Nanobody edits against a Solimonas acyltransferase

The binder covered a mostly helical surface of an acyltransferase from Solimonas, where hydrophobic side chains lay among charged and polar ones. All structures and binding outcomes here came from computation, and none was measured.

Target sequence: MVDARDPDAGRTGLTPPATALYGHAEYTQTALKLITRTHLRLCLFSPELDRRVWGHPGLVELLRAFALRSAHAEIRILVHRPQRIAQASHRLVELARRLPSRIRIREVSEERRSFLEEYVIGDELAVLRKRRHDDAEAQWYDHAPMEARRLRRRFDALWDESLPARELAELRI

Starting nanobody, numbered sequentially along the chain: QVQLQESGGGLVQAGGSLRLSCAASGNLASLPVMGWYRQAPGKEREFVAAILNDGDTMYADSVKGRFTISRDNAKNTVYLQMNSLKPEDTAVYYCASLLDGYWGQGTQVTVSS

Structure prediction before any mutation:
Amino acid sequence: MVDARDPDAGRTGLTPPATALYGHAEYTQTALKLITRTHLRLCLFSPELDRRVWGHPGLVELLRAFALRSAHAEIRILVHRPQRIAQASHRLVELARRLPSRIRIREVSEERRSFLEEYVIGDELAVLRKRRHDDAEAQWYDHAPMEARRLRRRFDALWDESLPARELAELRI
Amino acid sequence: QVQLQESGGGLVQAGGSLRLSCAASGNLASLPVMGWYRQAPGKEREFVAAILNDGDTMYADSVKGRFTISRDNAKNTVYLQMNSLKPEDTAVYYCASLLDGYWGQGTQVTVSS
Repeated sequence: MVDARDPDAGRTGLTPPATALYGHAEYTQTALKLITRTHLRLCLFSPELDRRVWGHPGLVELLRAFALRSAHAEIRILVHRPQRIAQASHRLVELARRLPSRIRIREVSEERRSFLEEYVIGDELAVLRKRRHDDAEAQWYDHAPMEARRLRRRFDALWDESLPARELAELRI
Repeated sequence: QVQLQESGGGLVQAGGSLRLSCAASGNLASLPVMGWYRQAPGKEREFVAAILNDGDTMYADSVKGRFTISRDNAKNTVYLQMNSLKPEDTAVYYCASLLDGYWGQGTQVTVSS
């Protein structure tokens, strides 16, 4: 029964304007909010897995709590170059080693390393994203089911073709 | 430097209630994520609850529906209301400022059967 009578009402009523964020502090704080609202699956596309954010002790503690809250909670992470990430310690990587059935990290194919964005999807409802992973500016979509589903399908397609990040699974020194 | 001090612990019978308080020495509104953790003897510290400045909350499944975290920025205090207490809830409870890394000294909660 939904027709062209009100073509934008669903988008306007269901997708609030994005909130612009600037800098690591606002981004990290908003990532914590996204984690708090996520119940089942958190999907993170992060080319370099920036440790100032994704290695922050407080954020990793909330990711741990999320991953352990139920048998069905999971975190999926896509990165570009796990070898570069493995060059230094990383709290989220350490957590993933301890919870391998809950937190899984995969490496995209070399062909896909041209995808320079970063985004985080909470279930299929909330989105936190950067146009380029190294931008200072980010966009927060508090409740955006259409955008979240679109990005989730893209994430899942990349996930299904990606391989486990073997360099991050190994305990080094 | 912010100091956190827990209070309100004690001995309570199973099924009872307690309310823990965490007093912050500075401006609580400047601490964006506050949380409660607990540690039972011989166990690892575990997450209990968190509350953000905007009022969003997160709970461990083991306490959801029984515990309520809240914050009163005017009083610089975070609370944990604990209802329907079980012997399994026996632990030292710690208040924390997650992004800033501040931790309290803990308050003992003992639930007798």

At the start, the binder's CDR1 and CDR3 lay against target Gln29 and Leu32, while CDR2 reached target Lys33, Thr36, Arg37, Ala65 and Phe66. From the framework, Arg45 paired with target Glu61, Phe47 rested on target Leu62 and Ala65, and Asp61 met target Arg69. Every edit below was in the binder.

Candidate 1 combined p.Asp56Glu in CDR2 with p.Leu98Val in CDR3. Asp56 had formed a salt bridge with target Arg37, and Leu98 had grazed target His56 and Gly58. Adding these edits was predicted to make binding weaker, and the starting design remained the running best. No reliable pose emerged. Glutamate kept the charge whereas valine shortened a hydrophobic side chain, but their effects could not be separated.

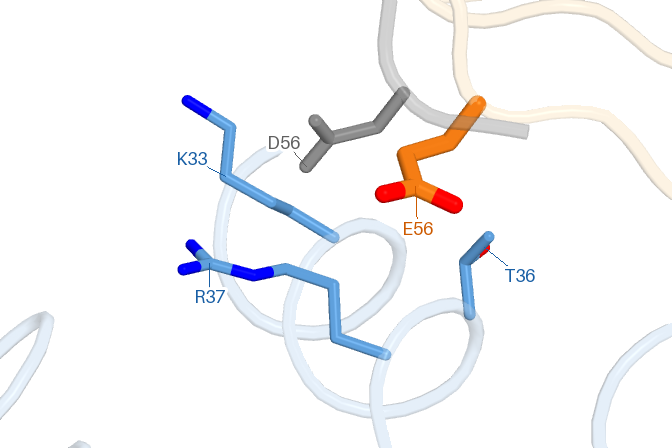
The site of p.Asp56Glu with target Lys33, Thr36 and Arg37; in close-ups, old side chains are gray, new ones orange and target residues blue. In every panel, a dashed line is a polar contact in that particular model; only those that persist from model to model count as bonds in the text.

Candidate 2 carried p.Asp56Leu and p.Met58Gly, both in CDR2. Asp56 had paired with target Arg37, and Met58 had packed against target Thr36, Ala65 and Phe66. The pair hurt predicted binding and was dropped. The binder could not be placed with confidence, plausibly because it had lost both a charge pair and a side chain spanning two helices.

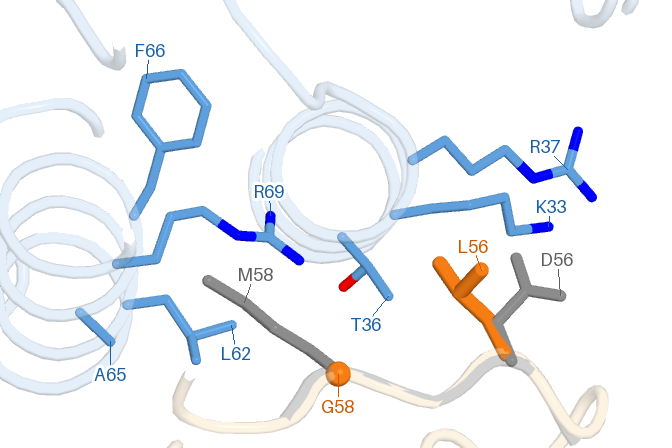
Edits p.Met58Gly and p.Asp56Leu laid onto the earlier pose, near target Thr36, Arg37, Ala65 and Phe66.

Candidate 3 brought p.Asp54Tyr and p.Asp56Glu to CDR2, where the aspartates had formed salt bridges with target Lys33 and Arg37, respectively. These edits had a roughly neutral influence on modelled binding and were not kept. Tyr54 only brushed Lys33, while Glu56 packed against Arg37 and preserved that bridge. Either acid therefore seemed workable at 56, casting suspicion on the valine in candidate 1.

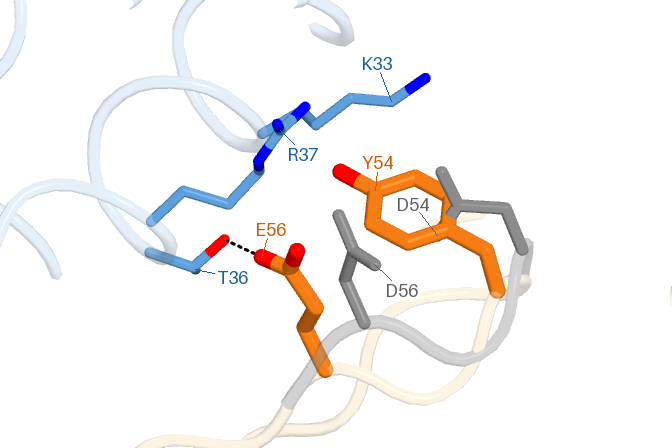
Edits p.Asp56Glu and p.Asp54Tyr with target Lys33, Thr36 and Arg37.

Candidate 4 paired p.Thr57Leu with p.Met58Ser in CDR2. Thr57 had lightly touched target Thr36, and Met58 had covered target Thr36, Ala65 and Phe66. The edits were expected to render the binder less potent than the running best, which stood. There was no dependable pose. Small, polar serine probably could not replace methionine's packing, though the leucine may also have contributed.

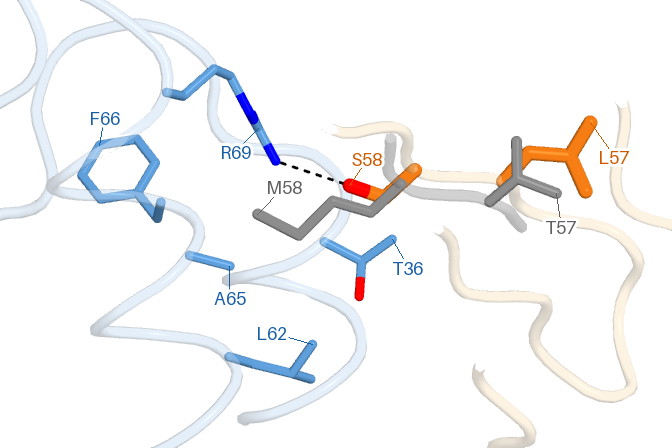
Edits p.Met58Ser and p.Thr57Leu near target Thr36, Ala65 and Phe66.

Candidate 5 introduced p.Pro32Arg in CDR1 and p.Leu99Ser in CDR3. Pro32 had rested on target Gln29, and Leu99 on target Gln29, Leu32 and His56. Adding the two was predicted to make binding tighter, and this became the running best. Arg32 skimmed target Ala25, Thr28, Gln29 and His56, and Ser99 skimmed target His56, Pro57 and Gly58. In the framework, Tyr37 gained a hydrogen bond to target Glu61, while Phe47 left target Leu62. The faint new contacts hardly explained the gain, which may have reflected a shift in seating.

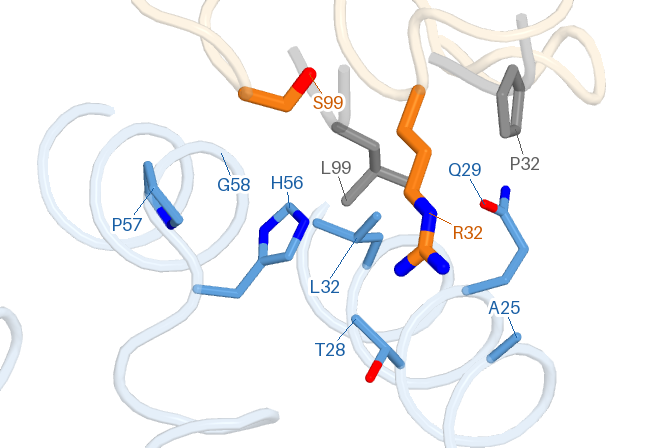
Edits p.Leu99Ser and p.Pro32Arg near target Thr28, Gln29, Leu32 and His56.

Candidate 6 applied p.Asp56Leu and p.Met58Gly to the new running best. Here Asp56 had bridged both target Lys33 and Arg37, and Met58 had contacted target Thr36, Ala65, Phe66 and Arg69. The pair hurt computed binding severely and was discarded. Again no credible pose was found, suggesting that the edits at 32 and 99 could not make up for stripping CDR2.

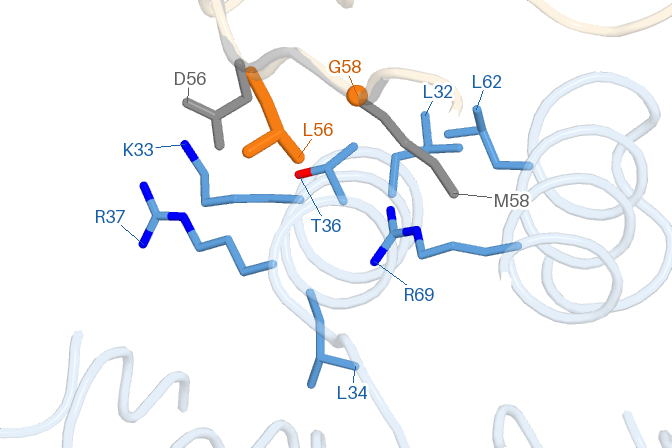
Edits p.Met58Gly and p.Asp56Leu laid onto the earlier pose, near target Lys33, Thr36, Arg37 and Arg69.

Candidate 7 held p.Thr57Gln and p.Tyr59Glu, flanking binder Met58. Thr57 had been in marginal contact with target Thr36, and Tyr59 with target Arg69. The edits had little influence on predicted binding, so the running best stayed. Both new residues made the same marginal contacts, and Glu59 formed no salt bridge with Arg69. These side chains probably contributed little to the interface.

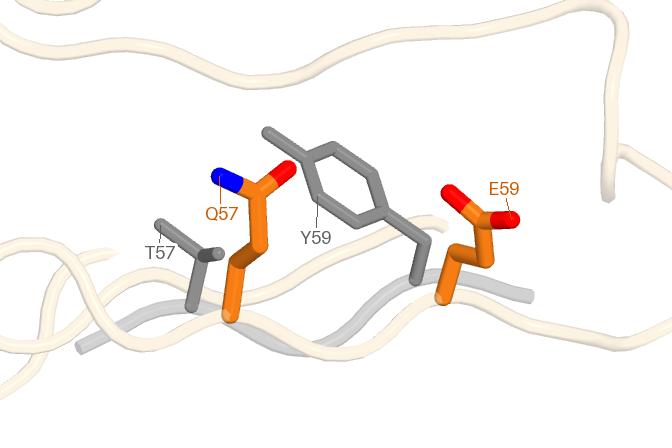
Edits p.Tyr59Glu and p.Thr57Gln, with no target residue close enough to be drawn.

Candidate 8 joined p.Asp54His and p.Met58Tyr in CDR2. Asp54 had paired with target Lys33, and Met58 had lain against target Thr36, Ala65, Phe66 and Arg69. The edits were expected to render the binder far less potent and were set aside. No trustworthy pose resulted. Since candidate 3 had tolerated losing Asp54, the likelier cause was a rigid ring fitting poorly where flexible methionine had been.

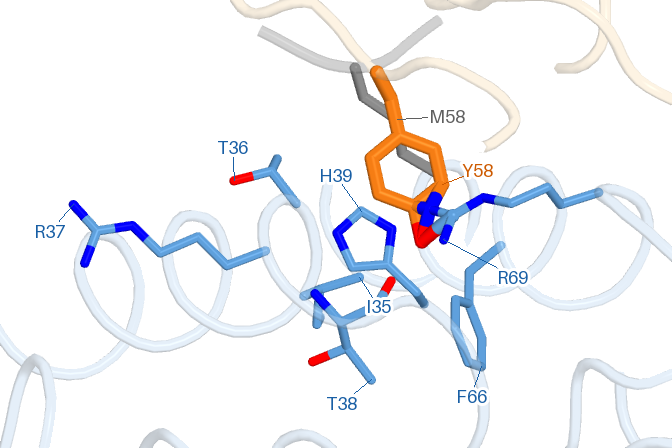
Edit p.Met58Tyr near target Thr36, Phe66 and Arg69.

Candidate 9 combined p.Arg32Lys in CDR1 with p.Leu98Ala and p.Ser99Thr in CDR3. Leu98 had packed against target Glu61, while Arg32 and Ser99 had made the light contacts seen in candidate 5. Adding all three was predicted to make binding much weaker, and none was kept. Lys32 grazed target Gln29 and Leu32, and Thr99 retained serine's contacts. Ala98 still met Glu61 and made a backbone-to-backbone hydrogen bond with target Gly58, and Met58 gained target Leu62. These contacts did not account for the drop, though lost bulk at 98 was one possibility.

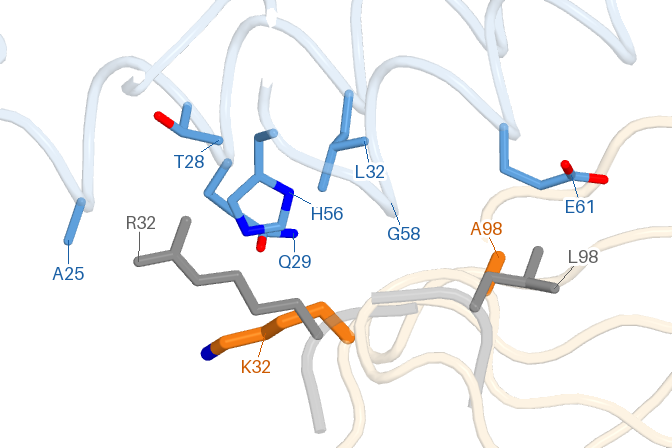
Edits p.Leu98Ala and p.Arg32Lys near target Gln29, Leu32, Gly58 and Glu61.

Candidate 10 carried p.Leu52Val in CDR2 and p.Leu98Phe in CDR3. Leu52 had packed against target Leu32, Lys33 and Thr36, and Leu98 against target Glu61. The pair greatly helped modelled binding and became the running best. Val52 kept Lys33 and Thr36, while Phe98 reached target Leu62 as well as Glu61. Binder Tyr37 gained a hydrogen bond to the Glu61 backbone, and framework Glu44 and Arg45 formed salt bridges with target Arg64 and Glu61, respectively. The ring may have filled space that leucine left open, but neither edit was tested alone.

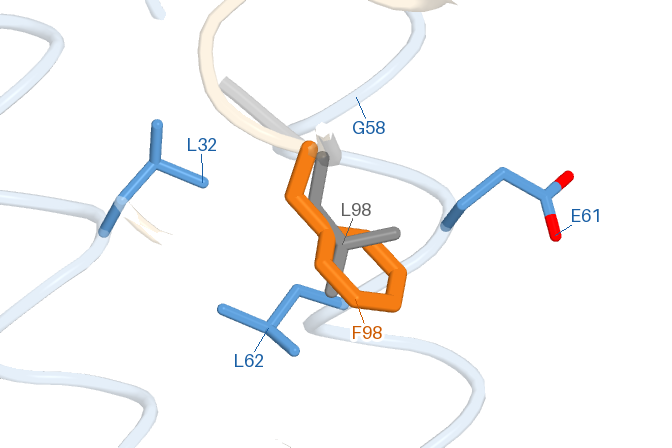
Edit p.Leu98Phe, with the old binder laid onto the new pose, near target Leu32, Gly58, Glu61 and Leu62.

Candidate 11 made p.Arg32Leu in CDR1, with p.Asp54Asn and p.Met58Gly in CDR2. Arg32 had lacked a stable partner, Asp54 had paired with target Lys33, and Met58 had covered target Thr36, Leu62, Phe66 and Arg69. The edits strongly disfavored predicted binding and were dropped. Leu32 of the binder packed against target Gln29, but Asn54 held no lasting contact, Gly58 of the binder only brushed Thr36, and Ser99 lost a hydrogen bond to Gln29. The missing methionine packing was probably the largest cost.

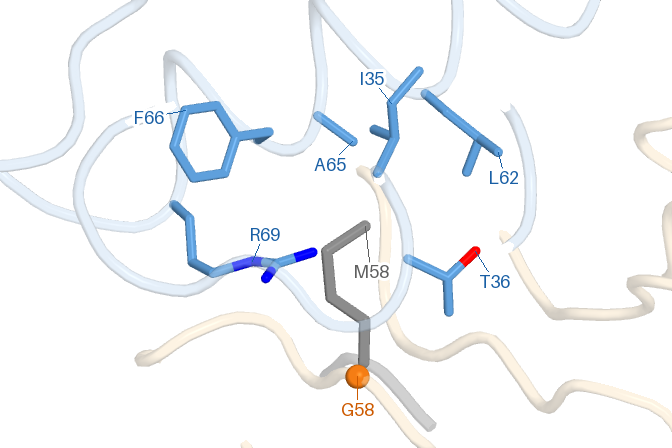
Edit p.Met58Gly near target Thr36, Leu62, Phe66 and Arg69.

Candidate 12 restored two starting residues through p.Arg32Pro and p.Ser99Leu. Arg32 had made no consistent contact, while Ser99 had hydrogen-bonded to target Gln29 and His56. The edits were expected to render the binder less potent, and the running best stood. Pro32 packed against Gln29, and Leu99 against target Gln29 and Leu32, keeping a backbone hydrogen bond to His56. Binder Tyr37 traded its bond to the target Glu61 backbone for packing, and Asp54 lost target Lys33. The added packing apparently did not repay the lost polar contacts.

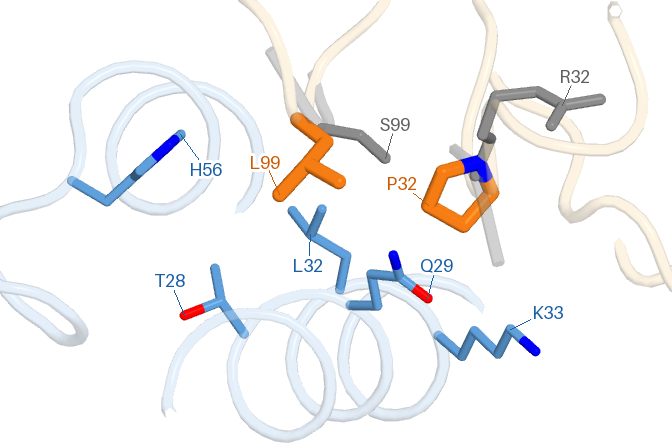
Edits p.Ser99Leu and p.Arg32Pro near target Gln29, Leu32, Lys33 and His56.

Candidate 13 coupled p.Met58Ala in CDR2 with p.Ser99Leu in CDR3. Met58 had packed against target Thr36, Leu62, Phe66 and Arg69, and Ser99 had bonded to target Gln29 and His56. Adding these edits was predicted to make binding far weaker, so neither went forward. The pose was uncertain. Leu99 had allowed a pose in candidate 12, which pointed toward alanine being too short at 58.

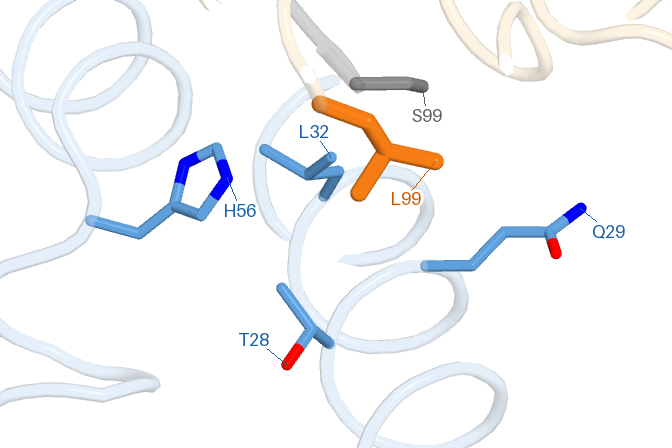
Edit p.Ser99Leu with target Thr28, Gln29, Leu32 and His56.

Candidate 14 put p.Thr57Pro in CDR2 alongside p.Ser99Leu. Thr57 had grazed target Thr36, and Ser99 had bonded to target Gln29 and His56. The pair badly hurt computed binding and was discarded. No convincing pose was obtained. Proline restricts the backbone and lacks an amide hydrogen, so it may have distorted the stretch carrying binder Asp56 and Met58.

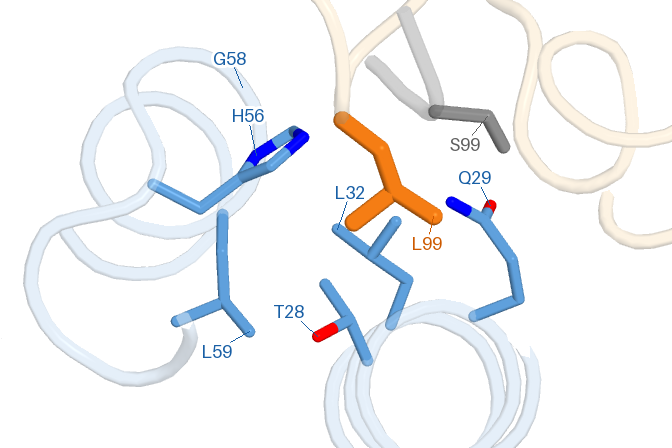
Edit p.Ser99Leu laid onto the earlier pose, near target Gln29, Leu32 and His56.

Candidate 15 combined p.Arg32Pro, p.Phe98Tyr and p.Ser99Leu. Arg32 had been without a steady partner, Phe98 had packed against target Glu61 and Leu62, and Ser99 had bonded to target Gln29 and His56. The edits favored predicted binding, making this the running best. Tyr98 spread across target Leu32, Gly58, Glu61 and Leu62. Pro32 met target Gln29 and Lys33, and Leu99 and Tyr37 behaved as in candidate 12. Binder Arg45 and Asp54 lost their salt bridges. Only the tyrosine distinguished this design from candidate 12, so it earned the credit in this background, probably through broader packing.

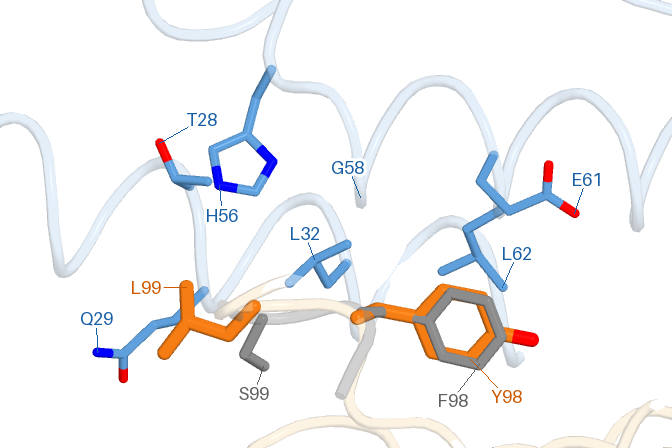
Edits p.Phe98Tyr and p.Ser99Leu near target Gln29, Leu32, Gly58, Glu61 and Leu62.

Candidate 15 was the best overall, with a confidently modelled interface and far better predicted binding than the start. Its net edits were just p.Leu52Val and p.Leu98Tyr.

Final sequence: QVQLQESGGGLVQAGGSLRLSCAASGNLASLPVMGWYRQAPGKEREFVAAIVNDGDTMYADSVKGRFTISRDNAKNTVYLQMNSLKPEDTAVYYCASYLDGYWGQGTQVTVSS

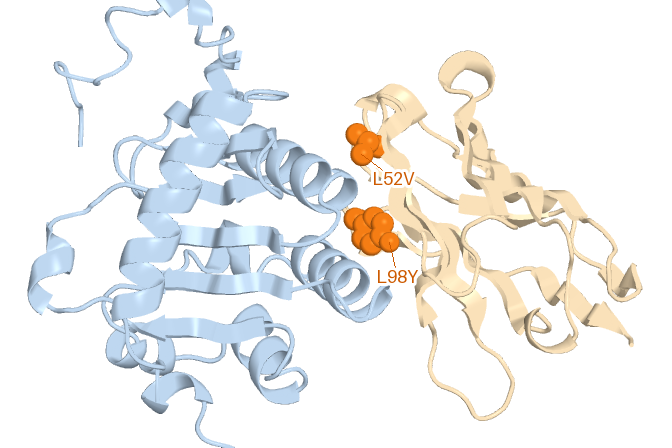
The final complex, with the target pale blue, the binder pale orange and side chains that differ from the start as orange spheres.

The predictions favored an aromatic residue at binder position 98, against target Leu32, Gly58, Glu61 and Leu62, with tyrosine preferred when Pro32 and Leu99 covered target Gln29. They also favored flexible, hydrophobic methionine at 58, across target Thr36, Ala65, Phe66 and Arg69, and an acid at 56 facing target Arg37. Binder Val33 and Val52 supplied compact packing around target Thr36, while framework Tyr37 held target Glu61, and Phe47 and Asp61 met target Arg69. The salt bridge from binder Asp54 appeared dispensable. The edits to avoid, although each was seen only alongside others, were shrinking 98, replacing Met58 with a small residue or tyrosine, removing the charge at 56, and placing proline at 57.